# Substitutions in a nanobody against a MoaD/ThiS family protein

The target was a MoaD/ThiS family protein from Flavobacterium.

Target sequence: MIIKCSVKYYGIISDIVQMDTDVAEFNSFVPTLNDVKLVLEKAYPDIKEVDYLFAVNHKLVSDLTLELKQNDEIALLPAFSGG

Starting nanobody, numbered sequentially along the chain: AVQLQASGGGFVQPGGSLRLSCAASGFTVSDYAMGWFRQAPGKEREFVSAIRGSDGSTYYADSVKGRFTISRDNSKNTVYLQMNSLRAEDTATYYCARQDDRARFRGFNEGLYPVWGQGTQVTVSS

Modelled complex:
Amino acid sequence: MIIKCSVKYYGIISDIVQMDTDVAEFNSFVPTLNDVKLVLEKAYPDIKEVDYLFAVNHKLVSDLTLELKQNDEIALLPAFSGG
Amino acid sequence: AVQLQASGGGFVQPGGSLRLSCAASGFTVSDYAMGWFRQAPGKEREFVSAIRGSDGSTYYADSVKGRFTISRDNSKNTVYLQMNSLRAEDTATYYCARQDDRARFRGFNEGLYPVWGQGTQVTVSS
């Protein structure tokens, strides 16, 4: 079963990745937010230099073990802005 | 073992066509995002095209849109790049690549692709 999530990149994260939106697909039956973090930071190392947060379905999430579900929206948000 | 074998390169005149093949072993191409990249001498490797495994969605660099078509044949476990209206600036070594099996994203950045084939040379002589 393949789970798909939408991804949104904000601020300097969007500049690093060179896009605003993305789609993540997972082979794992129960993928986690950590899976997203590991792959993206390896692909785009400059993201690691940014203090950023994850949000899932418009709710900030600090727990990287959070299970992702079909059609979740994942956002990468710089933390410094208005904070 | 996971392997990608790119082939089909050659010499062609401007305006000509070539079809590149990327035969995969050790995994099923329709389960992954697959991509083509190219590198001309003295230049950085650049994205050419990608195909998403789950729904077959395709993506192209602006420089090749309308001229190149990525496709796949699941019965042969092979990805293709049909290159039409070739130009001198298309001269490069072309590589096929596969995205990470943990999570897959839209295929613009080579850093998303941990698995690479050997290149096949395409030369467009003016």

All structures and outcomes here were computed rather than measured, and real binding may differ.

## 1. R104Y and L112W

The R104Y/L112W variant was predicted to be strongly affinity-reducing. In the starting nanobody's CDR3, R104 hydrogen-bonded backbone to backbone with target E25 and also bonded to target N27, while L112 rested against target A43. With aromatic rings at both positions, the binder could not be placed reliably, and the effects of the substitutions could not be separated.

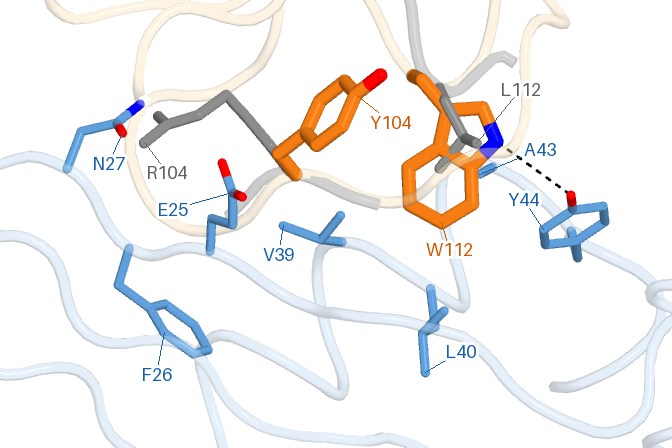
R104Y and L112W, with old side chains gray, new ones orange and target residues, including E25, N27 and A43, blue. Throughout, dashed lines are the polar contacts of just the one model drawn; some don't hold up in repeat predictions, and the text doesn't count them.

## 2. D101H

The D101H variant was expected to bind far less strongly than the parent. Binder D101, in CDR3, only grazed target N27, yet histidine left the complex without a dependable arrangement. So marginal a contact did not explain the loss.

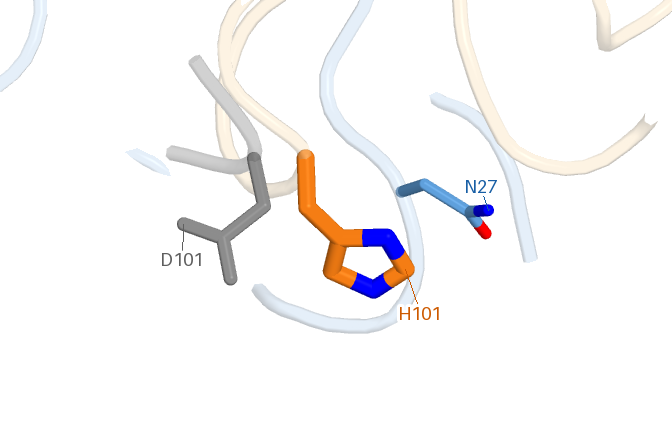
D101H beside target N27.

## 3. A103R

Swapping in A103R made for a much weaker predicted binder. The methyl group of this CDR3 alanine sat against target F26 and V39, where a strand met a helix. The variant had no convincing docked position, perhaps because a long, charged side chain suited that hydrophobic spot poorly.

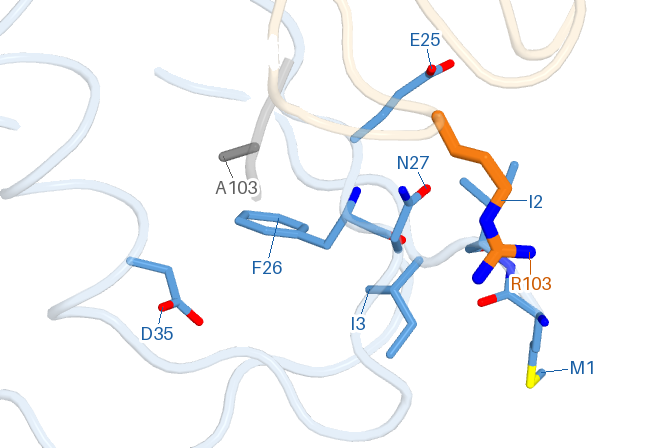
A103R laid onto the parent's pose, with target residues including E25, F26, N27 and D35.

## 4. R106G

The R106G substitution compromised predicted affinity. Binder R106, in CDR3, had made a backbone hydrogen bond to target D22. Glycine could in principle do the same, but no clear binding mode emerged, so its flexibility may have loosened the loop.

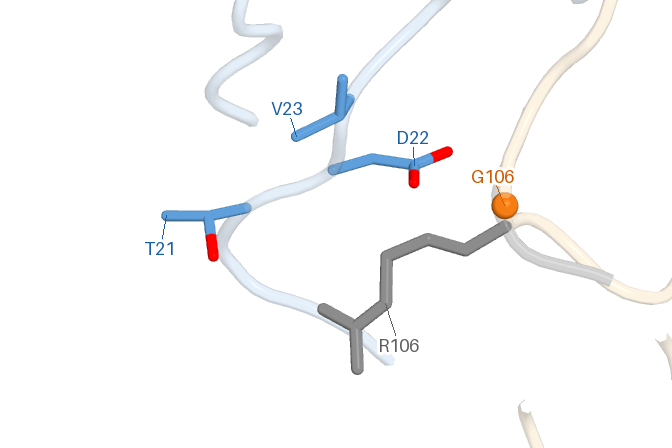
R106G with target T21, D22 and V23.

## 5. F105S

In the model, F105S seemed to hurt binding badly. The CDR3 phenylalanine lay between D22 and A24 on the target's strand and V36, V39 and L40 on its helix. With serine, the binder's placement became uncertain, presumably because a small polar group could not fill this largely hydrophobic space.

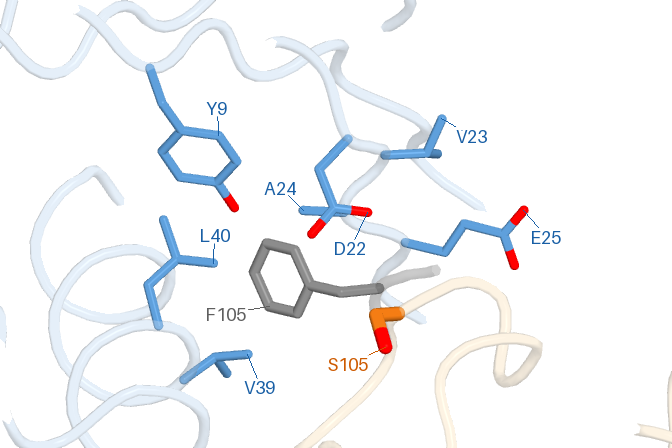
F105S among target residues including D22, A24, V39 and L40.

## 6. D101L

The D101L variant was one to drop, predicted to bind far worse. Like histidine, leucine gave no trustworthy complex, although the binder's aspartate had scarcely reached target N27. That such different replacements fared alike suggested that D101 helped shape CDR3 or supplied a useful charge.

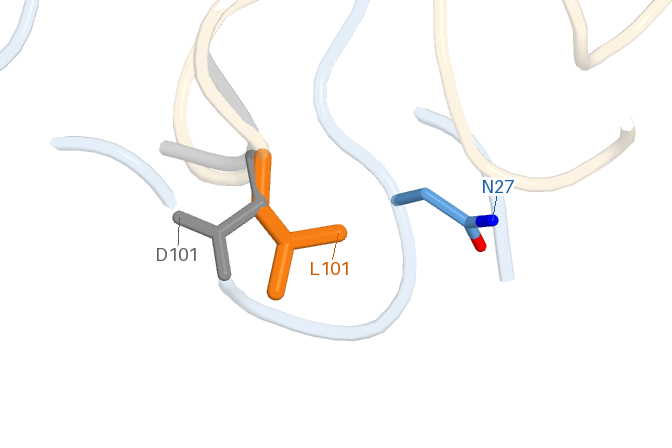
D101L beside target N27.

## 7. S54E and L112W

Together, S54E and L112W were classed as affinity-reducing in the prediction. Binder S54, in CDR2, had hydrogen-bonded to target E25, and binder L112 had leaned on target A43. The variant's orientation was unresolved. Glutamate may have repelled E25, or tryptophan may have been too bulky, but neither was tested alone.

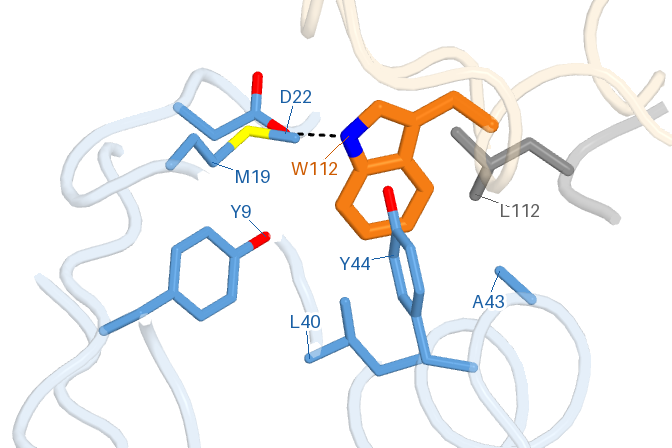
L112W with target residues including L40, A43 and Y44.

## 8. R102K

By the prediction, the R102K variant probably bound less strongly. Binder R102, in CDR3, lay against D35 on the target's helix, whereas lysine yielded no reliable interface. Since the charge was conserved, arginine's reach or its flat guanidinium group may have mattered.

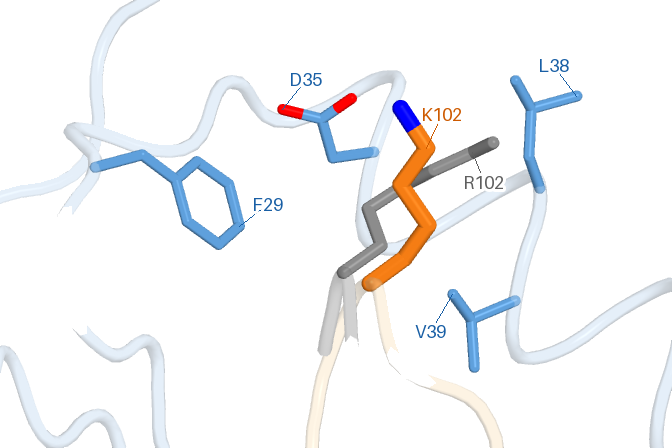
R102K with target F29, D35, L38 and V39.

## 9. R106N

Swapping in R106N gave a stronger predicted binder, which became the parent. Asparagine preserved the backbone hydrogen bond to target D22, and its side chain also lay against that residue within hydrogen-bonding reach. A compact polar residue may have suited this strand without introducing the flexibility of glycine.

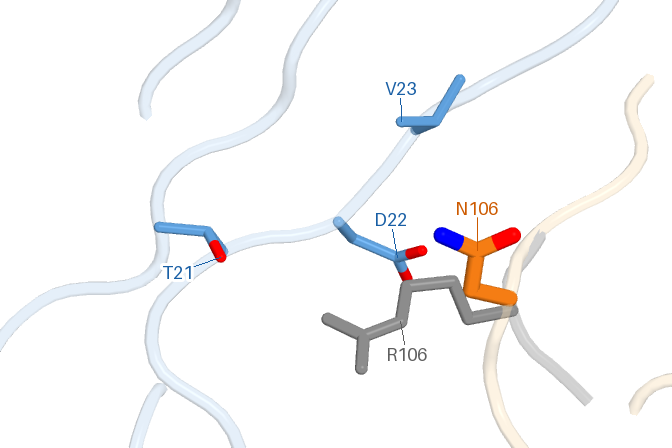
R106N with target T21, D22 and V23.

## 10. R52F and A103I

Combining R52F with A103I lowered predicted affinity. In CDR2, R52 had formed a salt bridge with target E25, while phenylalanine found no stable partner. Binder I103 retained target F26 and V39 and also reached F29 and D35.

Nearby, binder R104 gained a salt bridge to E25 and R102 met target N27 and F29, but binder D100 and R102 left V39, and F105 left target V36. The larger residue at 103 may have levered CDR3 off the helix, though its share of the loss was not isolated.

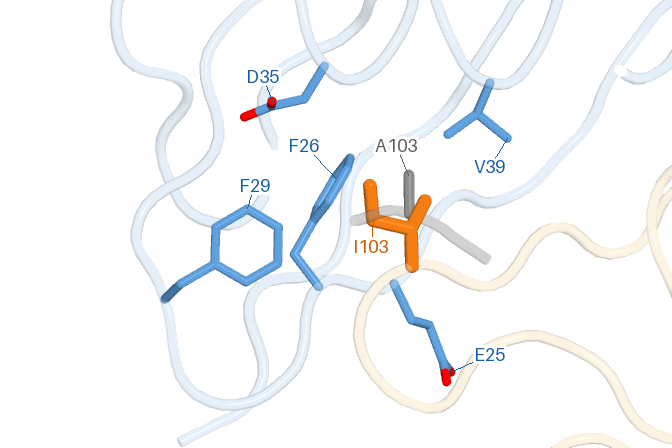
A103I with target E25, F26, F29, D35 and V39.

## 11. R52S and R102M

The pairing of R52S and R102M appeared to hurt modelled binding severely. In the parent, binder R52 was salt-bridged to target E25 and binder R102 contacted target V39. No credible complex remained, possibly because too much positive charge had been removed opposite an acidic surface.

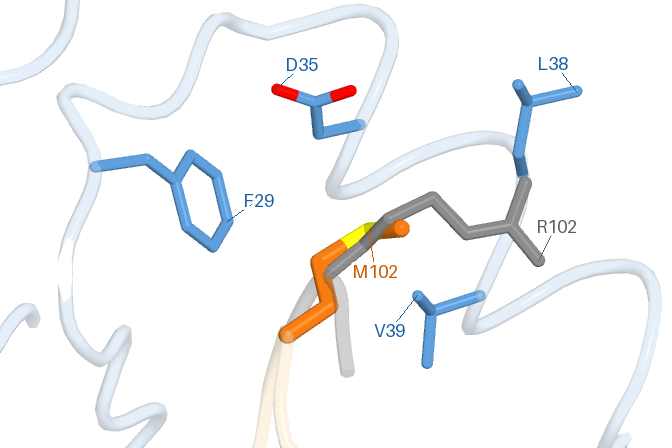
R102M with target F29, D35, L38 and V39.

## 12. D31T and P114E

The D31T/P114E variant was a keeper, predicted to bind better, and both substitutions were carried forward. In CDR1, D31 had made no lasting contact, whereas threonine hydrogen-bonded to target N27 through backbone and side chain. CDR3 position 114 only brushed target K42 before and after.

Elsewhere, binder R52 reached target V23, and binder D100 gained a salt bridge to K42, although the like-charged binder R102 now lay near that lysine too. The bonds to N27 offered a plausible explanation, but E114 could also have contributed.

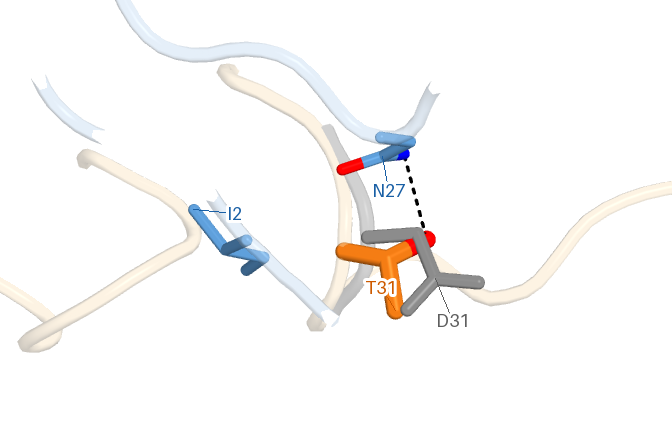
D31T with target I2 and N27.

## 13. T31D and G111M

The prediction classed T31D with G111M as strongly affinity-reducing. Restoring the binder's aspartate removed the hydrogen bonds to target N27, and the salt bridge from binder D100 to target K42 also disappeared. In CDR3, M111 settled against target A43, which glycine had only skimmed. This fitted a useful role for T31, though replacing a loop glycine could have carried its own cost.

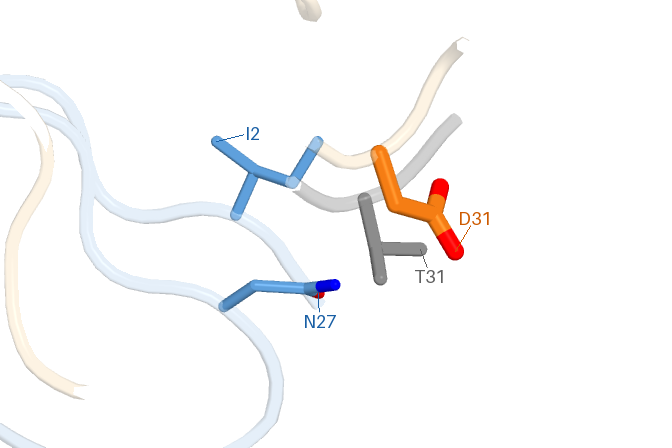
T31D with target I2 and N27.

## 14. F105K and N109I

The F105K/N109I variant was expected to bind much less strongly. It replaced the binder's ring between the target's strand and helix, along with the CDR3 asparagine that rested on target Y44, and could not be positioned with confidence. Burying lysine among valines and leucine was probably costly, in keeping with F105S, while the effect of I109 remained unknown.

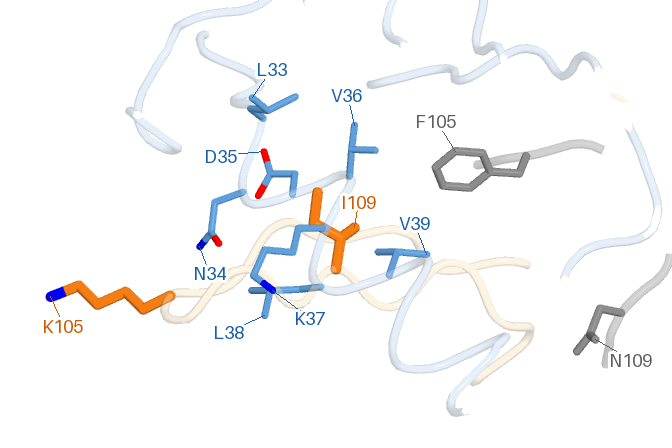
F105K and N109I laid onto the parent's pose, with target residues L33 through V39.

## 15. D100N and A103L

Swapping in D100N and A103L left a far weaker binder in the model. Binder D100 had touched target V39 and paired with K42, but neutral asparagine held neither. Like isoleucine earlier, binder L103 extended beyond target F26 and V39 to F29 and D35.

Binder R102 again shifted to target N27 and F29, here leaving D35, and binder T31 lost its backbone bond to N27. A new backbone bond from binder G107 to target D22 did not compensate. Lost charge pairing and crowding at 103 were both plausible causes.

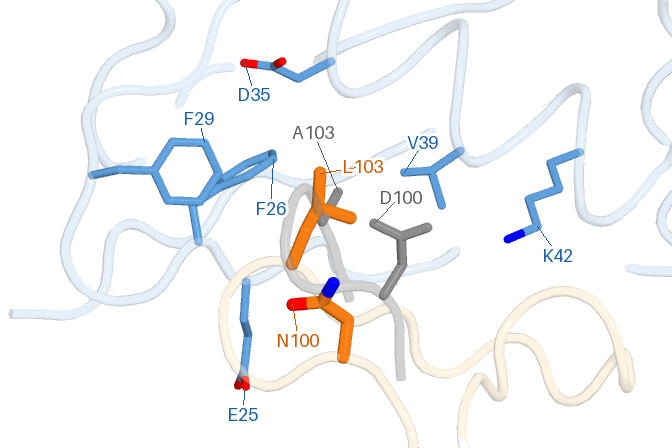
A103L and D100N with target residues including F26, F29, D35, V39 and K42.

## 16. R52F and N106R

Together, R52F and N106R boosted predicted affinity, and this variant became the parent. Binder F52 gave up arginine's contact with target V23 and its salt bridge to E25, which the ring hardly reached. The restored binder R106 took over those roles and kept the backbone bond to target D22, despite losing asparagine's side-chain contacts there and approaching the positive target K4.

Arginine at 106 had been less favorable than asparagine while R52 was present, so the positions seemed coupled. Removing one arginine may have freed E25 for the other.

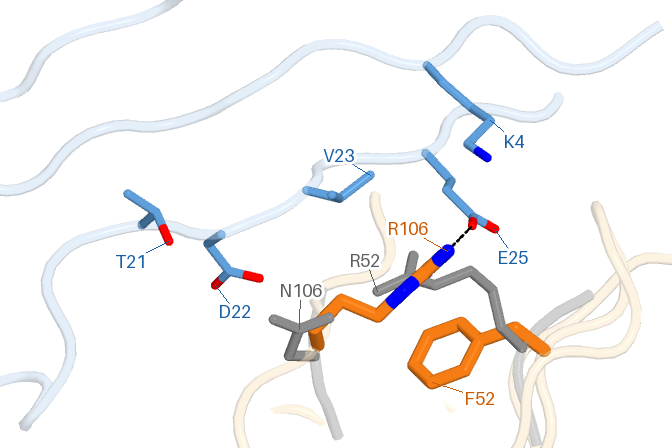
N106R and R52F with target K4, T21, D22, V23 and E25.

## 17. S54R and A103G

S54R with A103G seemed very damaging to predicted binding. Binder S54 had contacted target I2 and hydrogen-bonded to E25, while binder A103 fitted against target F26 and V39. The variant had no well-defined binding geometry. Arginine may have crowded the serine's site, or glycine may have sacrificed packing and loop rigidity.

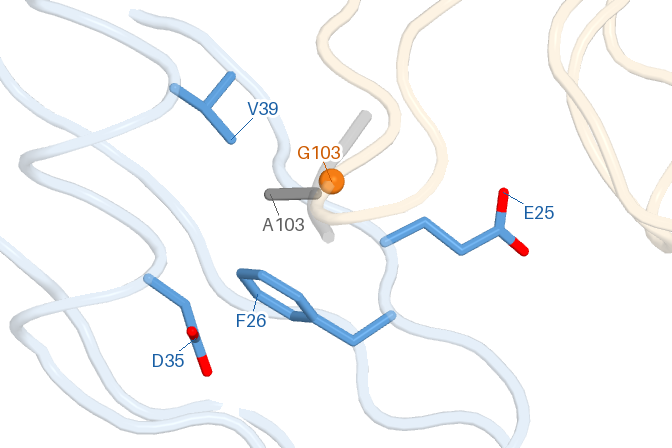
A103G with target E25, F26, D35 and V39.

## 18. R104H and F105Y

The R104H/F105Y variant was dropped, with far worse predicted binding. Binder H104 kept the backbone pairing with target E25 but lost arginine's packing against E25 and F26 and its bond to N27. Binder Y105 retained target A24, V39 and L40 and gained F26, but lost D22 and V36. Binder D100 also let go of target V39 and K42. The added hydroxyl may have displaced the ring, though the shorter histidine could equally have been responsible.

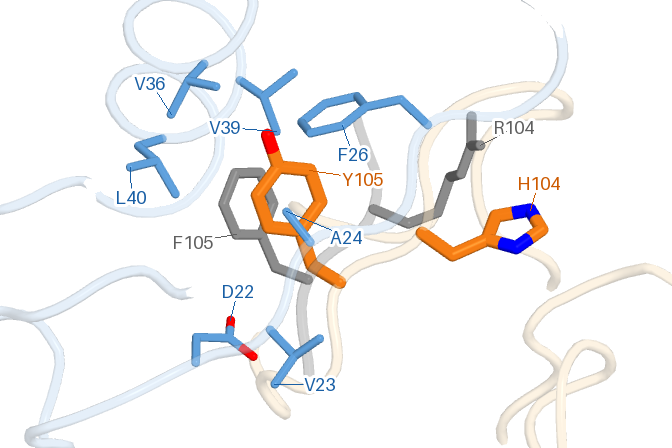
F105Y and R104H with target residues including A24, F26, V36, V39 and L40.

## 19. S54F and N109F

The S54F/N109F variant was computed to be strongly affinity-reducing. Binder F54 still touched target I2 but could not hydrogen-bond to E25, while binder F109 covered target A43 as well as Y44. Other gains included a salt bridge from binder E114 to target K42, yet binder R104 no longer lay against target E25 and F26. The added contacts apparently could not offset a poorer fit along the strand.

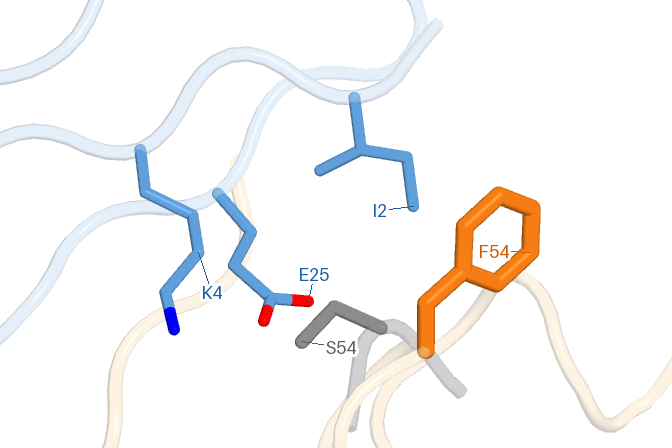
S54F with target I2, K4 and E25.

## The final design and what the target favored

Variant 16 was the best overall and was predicted to bind far better than the start. It carried D31T, R52F and P114E, with position 106 back at arginine, and its interface was modelled with confidence.

Final sequence: AVQLQASGGGFVQPGGSLRLSCAASGFTVSTYAMGWFRQAPGKEREFVSAIFGSDGSTYYADSVKGRFTISRDNSKNTVYLQMNSLRAEDTATYYCARQDDRARFRGFNEGLYEVWGQGTQVTVSS

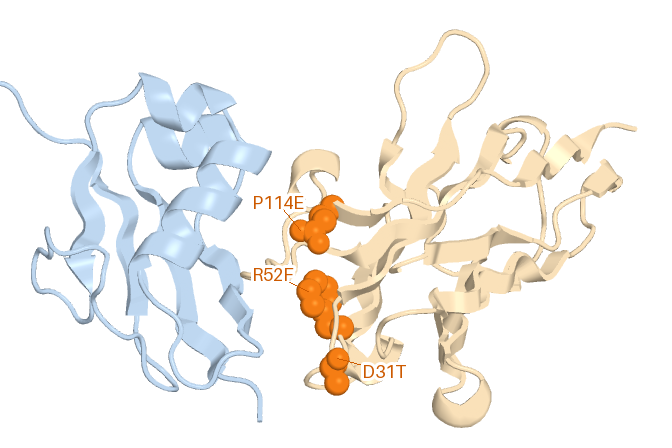
The final complex, with the target pale blue, the binder pale orange and side chains that differ from the start as orange spheres.

The predictions favored a CDR3 fitted closely between the target's strand and helix, with phenylalanine at binder position 105 filling the hydrophobic space and alanine at 103 against target F26 and V39. Around that core, they favored binder R104 along target E25 to N27, R102 against target D35 and V39, and D100 paired with target K42. Binder D101 was preferred despite its slight contact.

At the edges, the better models had small hydroxyl-bearing residues at binder positions 31 and 54, near target N27 and E25, and retained binder N109 and L112 against target Y44 and A43. Every parent offered E25 an arginine, from position 52 or, in the best design, from 106.

The predictions disfavored serine at binder position 105, arginine at 103, lysine at 102, glycine at 106, and histidine or leucine at 101. Every other change at 103 or 105, and added bulk at 54, 109 or 112, also fared worse, though only ever alongside a second substitution. Overall, they favored a snug hydrophobic core with well-placed polar partners over larger side chains that simply touched more of the target.